# Mutations in a minibinder against a thioredoxin-dependent peroxiredoxin

A loop tyrosine is the lone aromatic residue in a site otherwise rich in serine, lysine and arginine. The site belongs to a thioredoxin-dependent peroxiredoxin from Pseudomonadota, the target of an 85-residue helical minibinder. All structures and effects on binding described here are computed, and none has been measured.

Target sequence: MTQLPNFLVTTVEADTSRHTTAQPQFIQRQINLQDYAKQSDKGLIVYFYPKDNSSGCSVQAQDFSQHLTQLQQLGYQVIGVSRDSVKSHEKFITNKQITFPLVSDTDEQLCQYFGIIAEKKLYGKVSLGVVRSTLIFDNTGKLVYEMRNVRAKGHMDKLLAVLPTL

Starting binder sequence: SDIFNEENDLLVLYLWELVDRKEYERAGDELVRHVKRKGYTPDEILELIYDLLDDNEEEEADRVLDAIIKRMREEGWYDEVIRRY

Predicted starting complex, target first:
Amino acid sequence: MTQLPNFLVTTVEADTSRHTTAQPQFIQRQINLQDYAKQSDKGLIVYFYPKDNSSGCSVQAQDFSQHLTQLQQLGYQVIGVSRDSVKSHEKFITNKQITFPLVSDTDEQLCQYFGIIAEKKLYGKVSLGVVRSTLIFDNTGKLVYEMRNVRAKGHMDKLLAVLPTL
Amino acid sequence: SDIFNEENDLLVLYLWELVDRKEYERAGDELVRHVKRKGYTPDEILELIYDLLDDNEEEEADRVLDAIIKRMREEGWYDEVIRRY
């Protein structure tokens, strides 16, 4: 039975309490994802994406931001994960107006814990990378649903279809 | 890299629609026309190609890459860009 890990992860999110400043502001935290899931009514959606600012990752981030209120009304909080730095996440948050936290998994601790790093094959060439995935945990931190190797396009529709059945 | 911008995001979304309709040669033509117009470096072109191919199934990605390569050979760019791949 798969659980959210006990180790701390680094998150960054926009600080909306100071939106009138000339410079964007951010909140960086060290959090335990089990504790974060407990704050939700039903659970935590953790989605993994390959790289900040790429078109697929931008589509996902914008979809999650645009539907965040709806997901929260269904009882879920959202957190995104990539191997990019905090500085990269700050630019990504600003560029795409992301409204939820992003984990900076530069040492791959979280990605490795869930087996998100896999071989990608393109035109016969093999590389290792983050497989675009969405894992859904209940508010006790137990994995209740997973969607691995997903396309960014159309993902939100599939997610919204499954959430009420959990 | 500065190839991650709103103009390129819109282009990639459009090209994904073309790929979904199996219009692979048109997608390749549009990508090559765009990078030629912008004057991107070989590394920037390769990065944009990776971005376009990321959200496709393996077979679809291979087909659109074939179309891109065909067009790049017609433009004389094959060795500069694709060999780095």

Binder helix 1 lies against the target helix bearing S55 and V59. Helix 3 and the following loop reach target S55, R132 and R151, while helix 4 meets the tyrosine, Y123. All mutations are in the binder. Each variant is made from and compared with the baseline, meaning the best design up to that point.

## Helix 3 and the basic residues

D54→E lengthens an aspartate that forms salt bridges with target K120 and R132. The mutation is predicted to improve binding and enters the baseline. The glutamate bridges only to R132, and binder Y85 loses contact with target Y123. The extra methylene may allow better geometry with the arginine, although the contacts alone do not explain the gain.

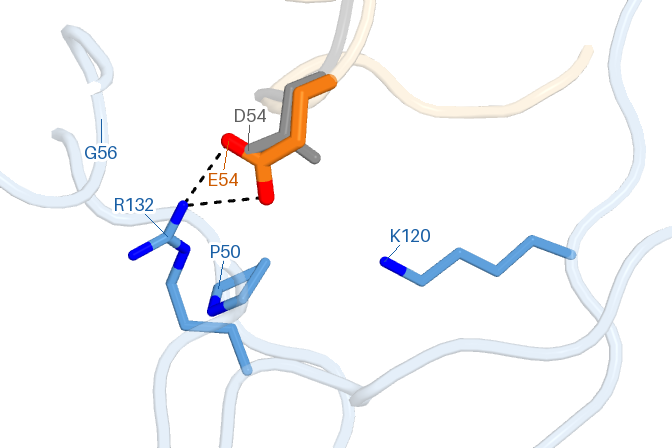
D54→E is shown with target P50, G56, K120 and R132, with the old side chain in gray, the new one in orange and target residues in blue. In every panel, a dashed line is a polar contact in that particular model; the discussion ignores those that don't recur across predictions.

E47→D + Y85→W alters a glutamate paired with target K51 and the terminal tyrosine, which hydrogen-bonds to target L122 and K125. Expected affinity is essentially unchanged, so the baseline stands. The shorter acid loses its salt bridge, while the tryptophan rests on L122 and keeps the backbone hydrogen bond to K125. Either both changes matter little or their effects cancel.

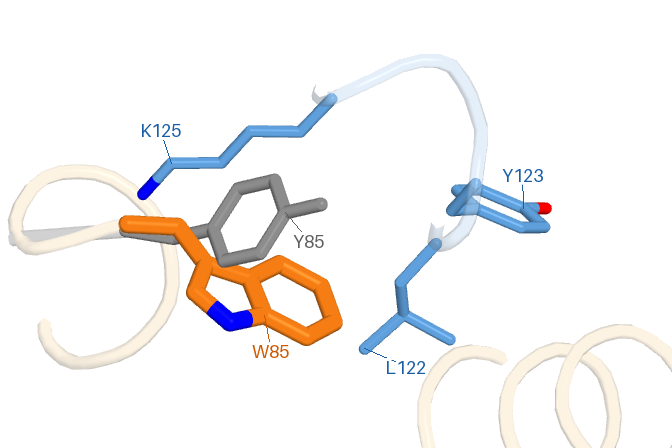
Y85→W is shown with target L122, Y123 and K125.

E54→K + L65→A replaces the acid paired with target R132 and a leucine lying against target L122 and Y123. By the model, this variant is far less likely to bind, and it is dropped. It has no reliable placement on the target. A lysine facing an arginine should be repelled, and alanine offers less nonpolar surface than leucine, so either mutation could contribute.

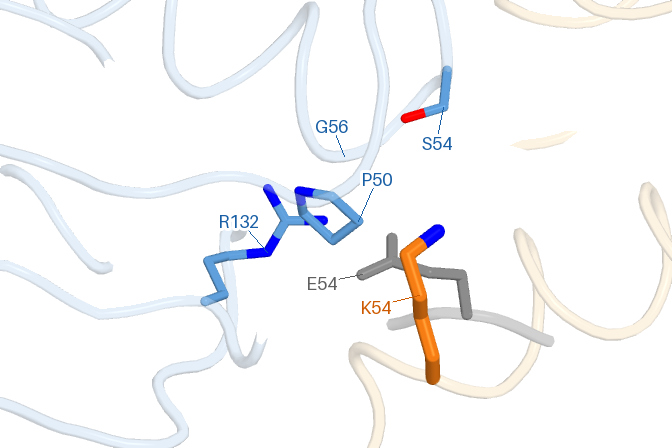
E54→K is shown with target P50, S54, G56 and R132.

## Around target S55 and Y123

In F4→S + D62→Y, the original phenylalanine covers target K51, N53 and S54, and the aspartate hydrogen-bonds to the backbone of target Y123. The pair is expected to reduce affinity sharply and is not kept. The serine touches N53 and hydrogen-bonds to target S58 and K96, but the new tyrosine finds no stable partner. Binder D66 also loses its hydrogen bond to Y123. Polar contacts may be a poor substitute for the ring at position 4, though this variant cannot separate the two mutations.

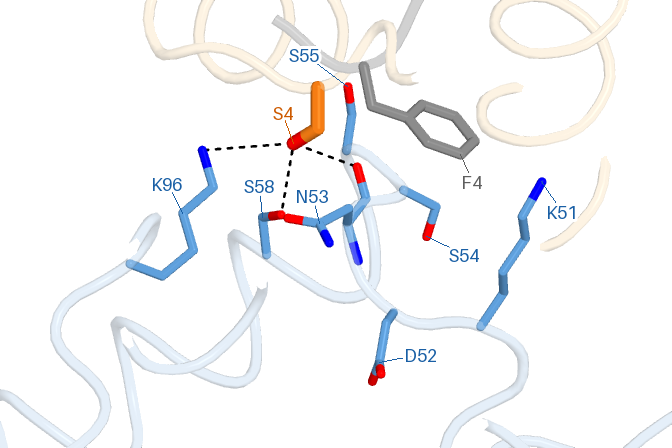
F4→S is shown with target K51, D52, N53, S54, S55, S58 and K96.

V12→S + I69→M changes two branched nonpolar residues, which touch target S55 and Y123 respectively. Predicted binding is impaired, and the baseline is retained. The new serine hydrogen-bonds to S55 while binder D9 ceases to, and the methionine makes no lasting contact. The likely cost is nonpolar packing, given up for a hydrogen bond that merely replaces another.

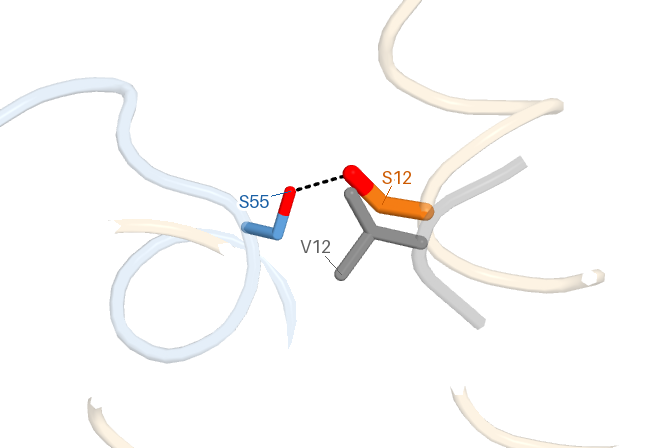
V12→S is shown beside target S55.

D2→E + D51→P acts on two aspartates. Binder D2 pairs with target K91, while binder D51 sits against target S54 and S55 and hydrogen-bonds to both the backbone and the side chain of S55. The model makes this variant much less likely to bind, and it is set aside. No dependable bound arrangement emerges. Proline is the more plausible cause, because it cannot reproduce those hydrogen bonds and tends to disrupt helices, but its effect is not isolated.

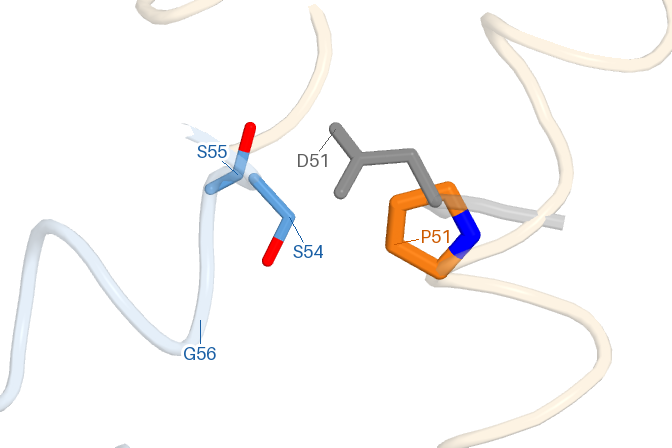
D51→P, laid onto the baseline's pose, is shown with target S54, S55 and G56.

D9→F + Y85→L replaces an aspartate that hydrogen-bonds to target S55 and pairs with target K96, along with the tyrosine contacting target L122 and K125. A large enhancement of affinity is expected, and both mutations join E54 in the baseline. The phenylalanine spreads across target S55, S58, V59 and Q62, and binder E6 takes over the salt bridge to K96. The leucine only grazes K125. The gain probably comes from covering the face of the target helix while a neighbor satisfies the lysine, although the leucine may contribute.

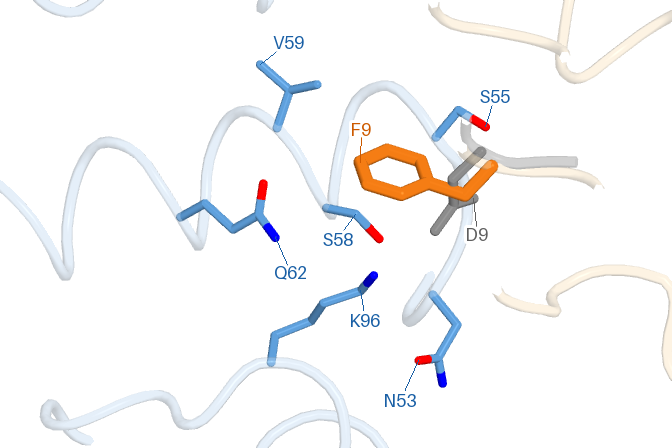
D9→F is shown with target N53, S55, S58, V59, Q62 and K96.

F9→Q exchanges that ring on the target helix for a polar amide. This single mutation is predicted to impair binding, so phenylalanine stays. Glutamine touches target S55 and hydrogen-bonds to target Q62 and K96, but the packing against S58 and V59 disappears, as does the salt bridge from binder E6. Although mostly polar, this patch appears to favor a broad nonpolar surface over added hydrogen bonds.

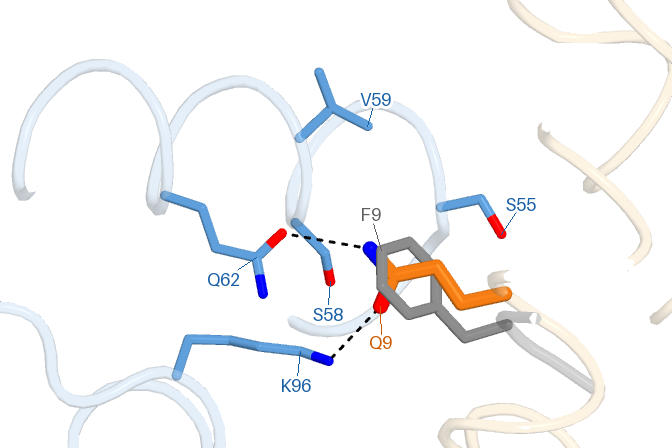
F9→Q is shown with target S55, S58, V59, Q62 and K96.

D20→T + D62→N neutralizes two aspartates, one paired with target K153 and the other hydrogen-bonded to the backbone of target Y123. The variant is about as likely to bind as the baseline, by the model, and is not adopted. Threonine hydrogen-bonds to K153, and asparagine stays against Y123 without the backbone bond. Neither charge seems essential when a similarly sized polar residue takes its place.

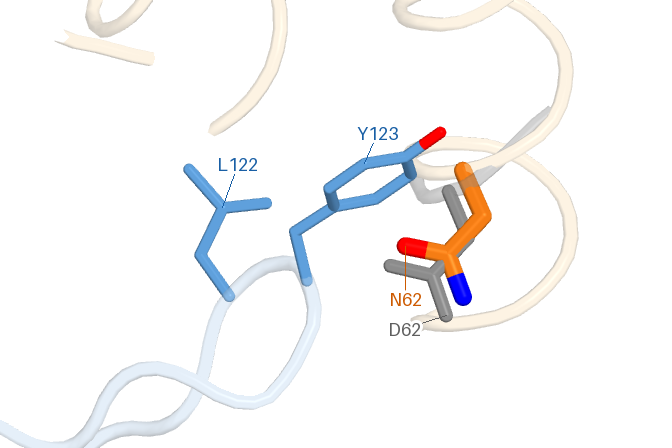
D62→N is shown with target L122 and Y123.

F9→T + D51→Y changes both the ring on the target helix and the aspartate hydrogen-bonded to target S55. Predicted binding is severely impaired, and neither mutation is kept. The model cannot position this binder with confidence. Threonine probably covers too little of the helix, and tyrosine may be too bulky for a space suited to a small carboxylate, but their shares of the loss are unknown.

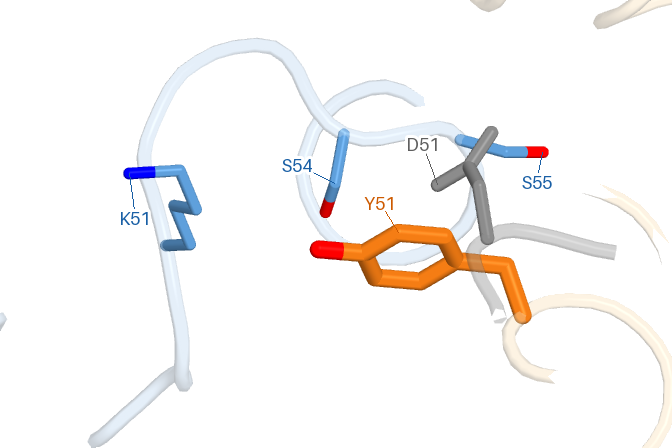
D51→Y is shown with target K51, S54 and S55.

## The arginine patch and the approach to helix 4

D55→E + D62→E lengthens two acids. Binder D55 pairs with target R132 and forms hydrogen bonds along the target loop of R151, A152 and K153, while binder D62 engages target Y123. The combination is expected to reduce affinity and is not carried forward. Binder E55 keeps most of the aspartate's contacts but loses the bond to the K153 backbone, and E62 has no consistent partner. The longer side chains may fit these backbone groups less well.

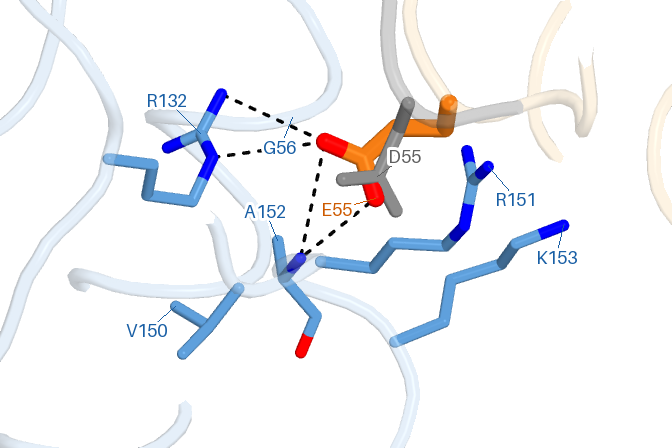
D55→E, from the double variant, is shown with target G56, R132, V150, R151, A152 and K153.

D55→E alone changes the same loop-binding aspartate while leaving binder D62 in place. By the model, binding is again less likely, and the baseline holds. The salt bridge to target R132 survives, but the hydrogen bond to the backbone of target K153 is once more absent. Because the charge is the same, side-chain length appears to matter here.

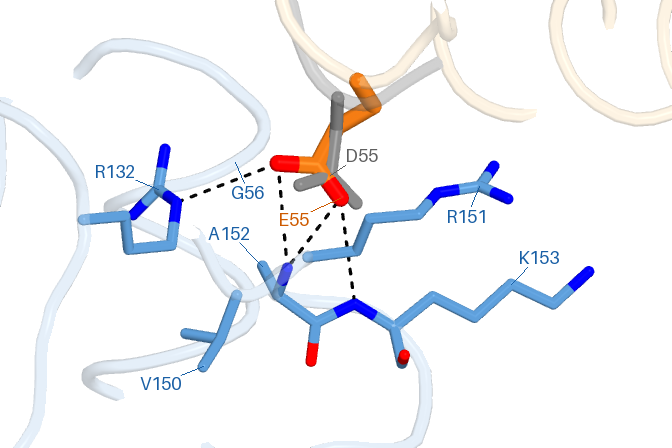
D55→E, as a single mutation, is shown with target G56, R132, V150, R151, A152 and K153.

D62→Y replaces only the aspartate that touches target Y123 and bonds to its backbone. Predicted binding stays about level, and the baseline keeps D62. The new ring leans on Y123 without the hydrogen bond. This tolerance suggests that F4→S drove the loss in the earlier pairing, although the baseline has changed since then.

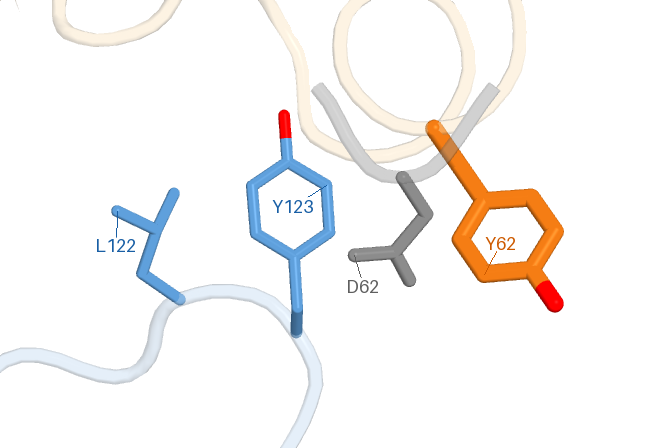
D62→Y is shown with target L122 and Y123.

E54→W + N56→E replaces the glutamate paired with target R132 and a loop asparagine that just brushes target R151. Affinity is expected to fall, and the variant is discarded. Tryptophan contacts target P50, K120, G129 and V130, and the new glutamate pairs with R151. However, position 54 no longer bridges to R132, and binder L53 loses contact with target L122. The added contacts apparently do not repay these losses, though neither mutation is tested alone.

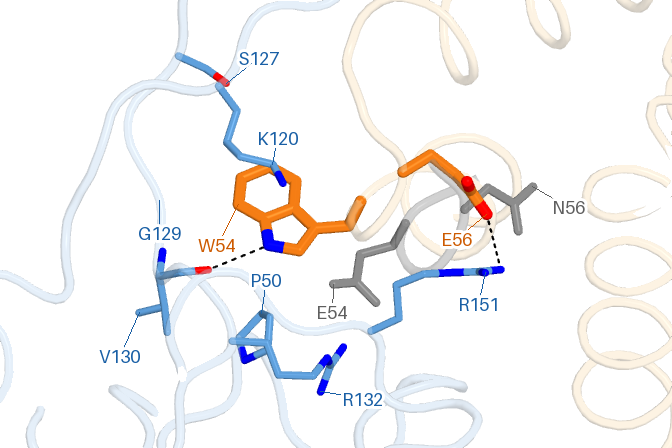
E54→W + N56→E is shown with target P50, K120, S127, G129, V130, R132 and R151.

## Helix 4 and the flanking contacts

N56→L + L65→G changes the same asparagine near target R151, together with the leucine resting on target Y123. The pair is predicted to improve binding and becomes part of the baseline. Binder L56 remains marginal to the interface, while the backbone of G65 hydrogen-bonds to Y123. Binder L53 now reaches that tyrosine as D62 largely releases it, and binder E57 and E58 gain salt bridges to target R151 and K121. Removing the side chain may let Y123 settle closer to helix 4, offsetting glycine's usual cost in a helix, but the credit belongs to the pair.

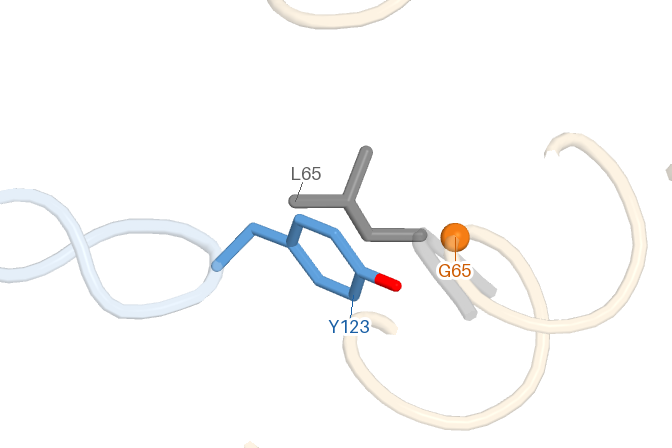
L65→G is shown beside target Y123.

E47→A trims a glutamate that now makes only glancing contact with target K51. No appreciable change in affinity is expected, and the baseline remains as it is. Alanine makes no persistent contact, which agrees with the earlier aspartate variant in suggesting that this position contributes little.

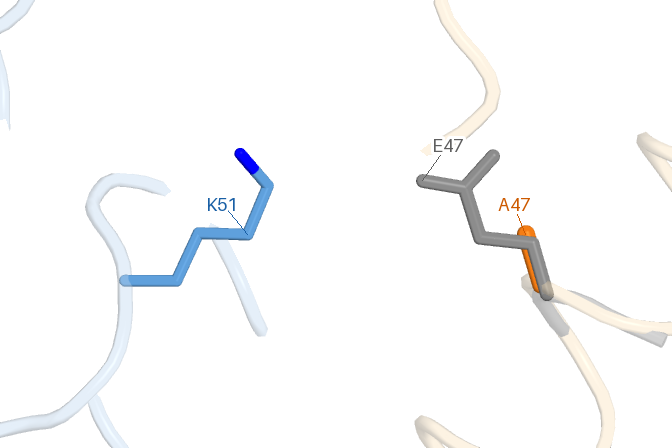
E47→A is shown beside target K51.

F9→L + D62→P replaces the ring spanning target S55, S58, V59 and Q62 and an aspartate now at the fringe of target Y123. The model finds this variant less likely to bind, so it is not retained. Leucine reaches only S55 and S58, proline scarcely meets Y123, and binder E58 loses its salt bridge to target K121. Reduced coverage of the target helix and strain in helix 4 are both plausible causes.

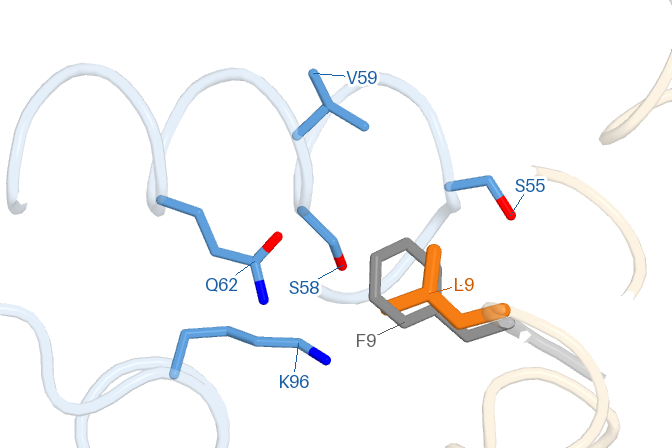
F9→L is shown with target S55, S58, V59, Q62 and K96.

## The whole interface

The best design carries D9→F + D54→E + N56→L + L65→G + Y85→L. Its interface is modelled with confidence, and it is predicted to be far more likely to bind than the starting design.

Final binder sequence: SDIFNEENFLLVLYLWELVDRKEYERAGDELVRHVKRKGYTPDEILELIYDLLEDLEEEEADRVGDAIIKRMREEGWYDEVIRRL

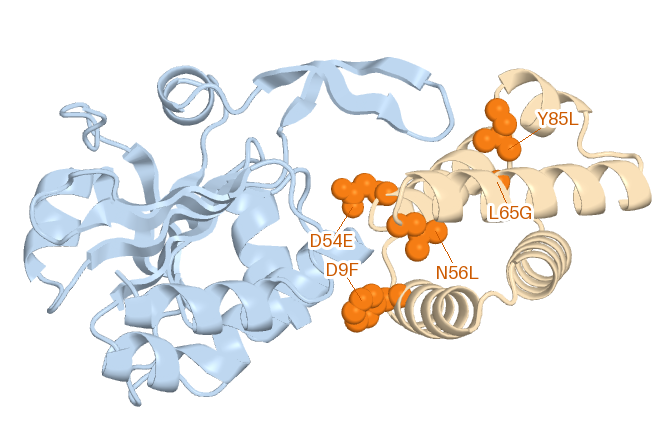
The final complex is shown with the target in pale blue, the binder in pale orange and the side chains that differ from the start as orange spheres.

Around target S55, the predictions favor nonpolar coverage next to a compact polar anchor. Phenylalanine at binder position 9 spans the target helix, binder F4 covers the preceding loop, and binder V12 and W16 rest on S55 while D51 hydrogen-bonds to it. Variants with smaller or polar residues at positions 4, 9 or 12, or with proline or tyrosine at 51, fare worse, although only position 9 is tested alone.

At the basic patch, the predictions favor acids of particular lengths: glutamate at binder position 54 for target R132, and aspartate at 55 for the backbone of the target loop from R151 to K153. Lengthening the acid at 55 is best avoided, as are lysine and tryptophan at 54, on the evidence of paired mutations.

Near target Y123, the favored arrangement has glycine at binder position 65, introduced together with leucine at 56. The tyrosine then hydrogen-bonds to the backbone of helix 4 and is flanked by binder L53 and I69. Binder positions 20, 47, 62 and 85 tolerate at least some substitutions. Across the site, an added hydrogen bond or salt bridge is no assurance of better predicted binding when it comes at the expense of the aromatic packing or the closely fitted acids.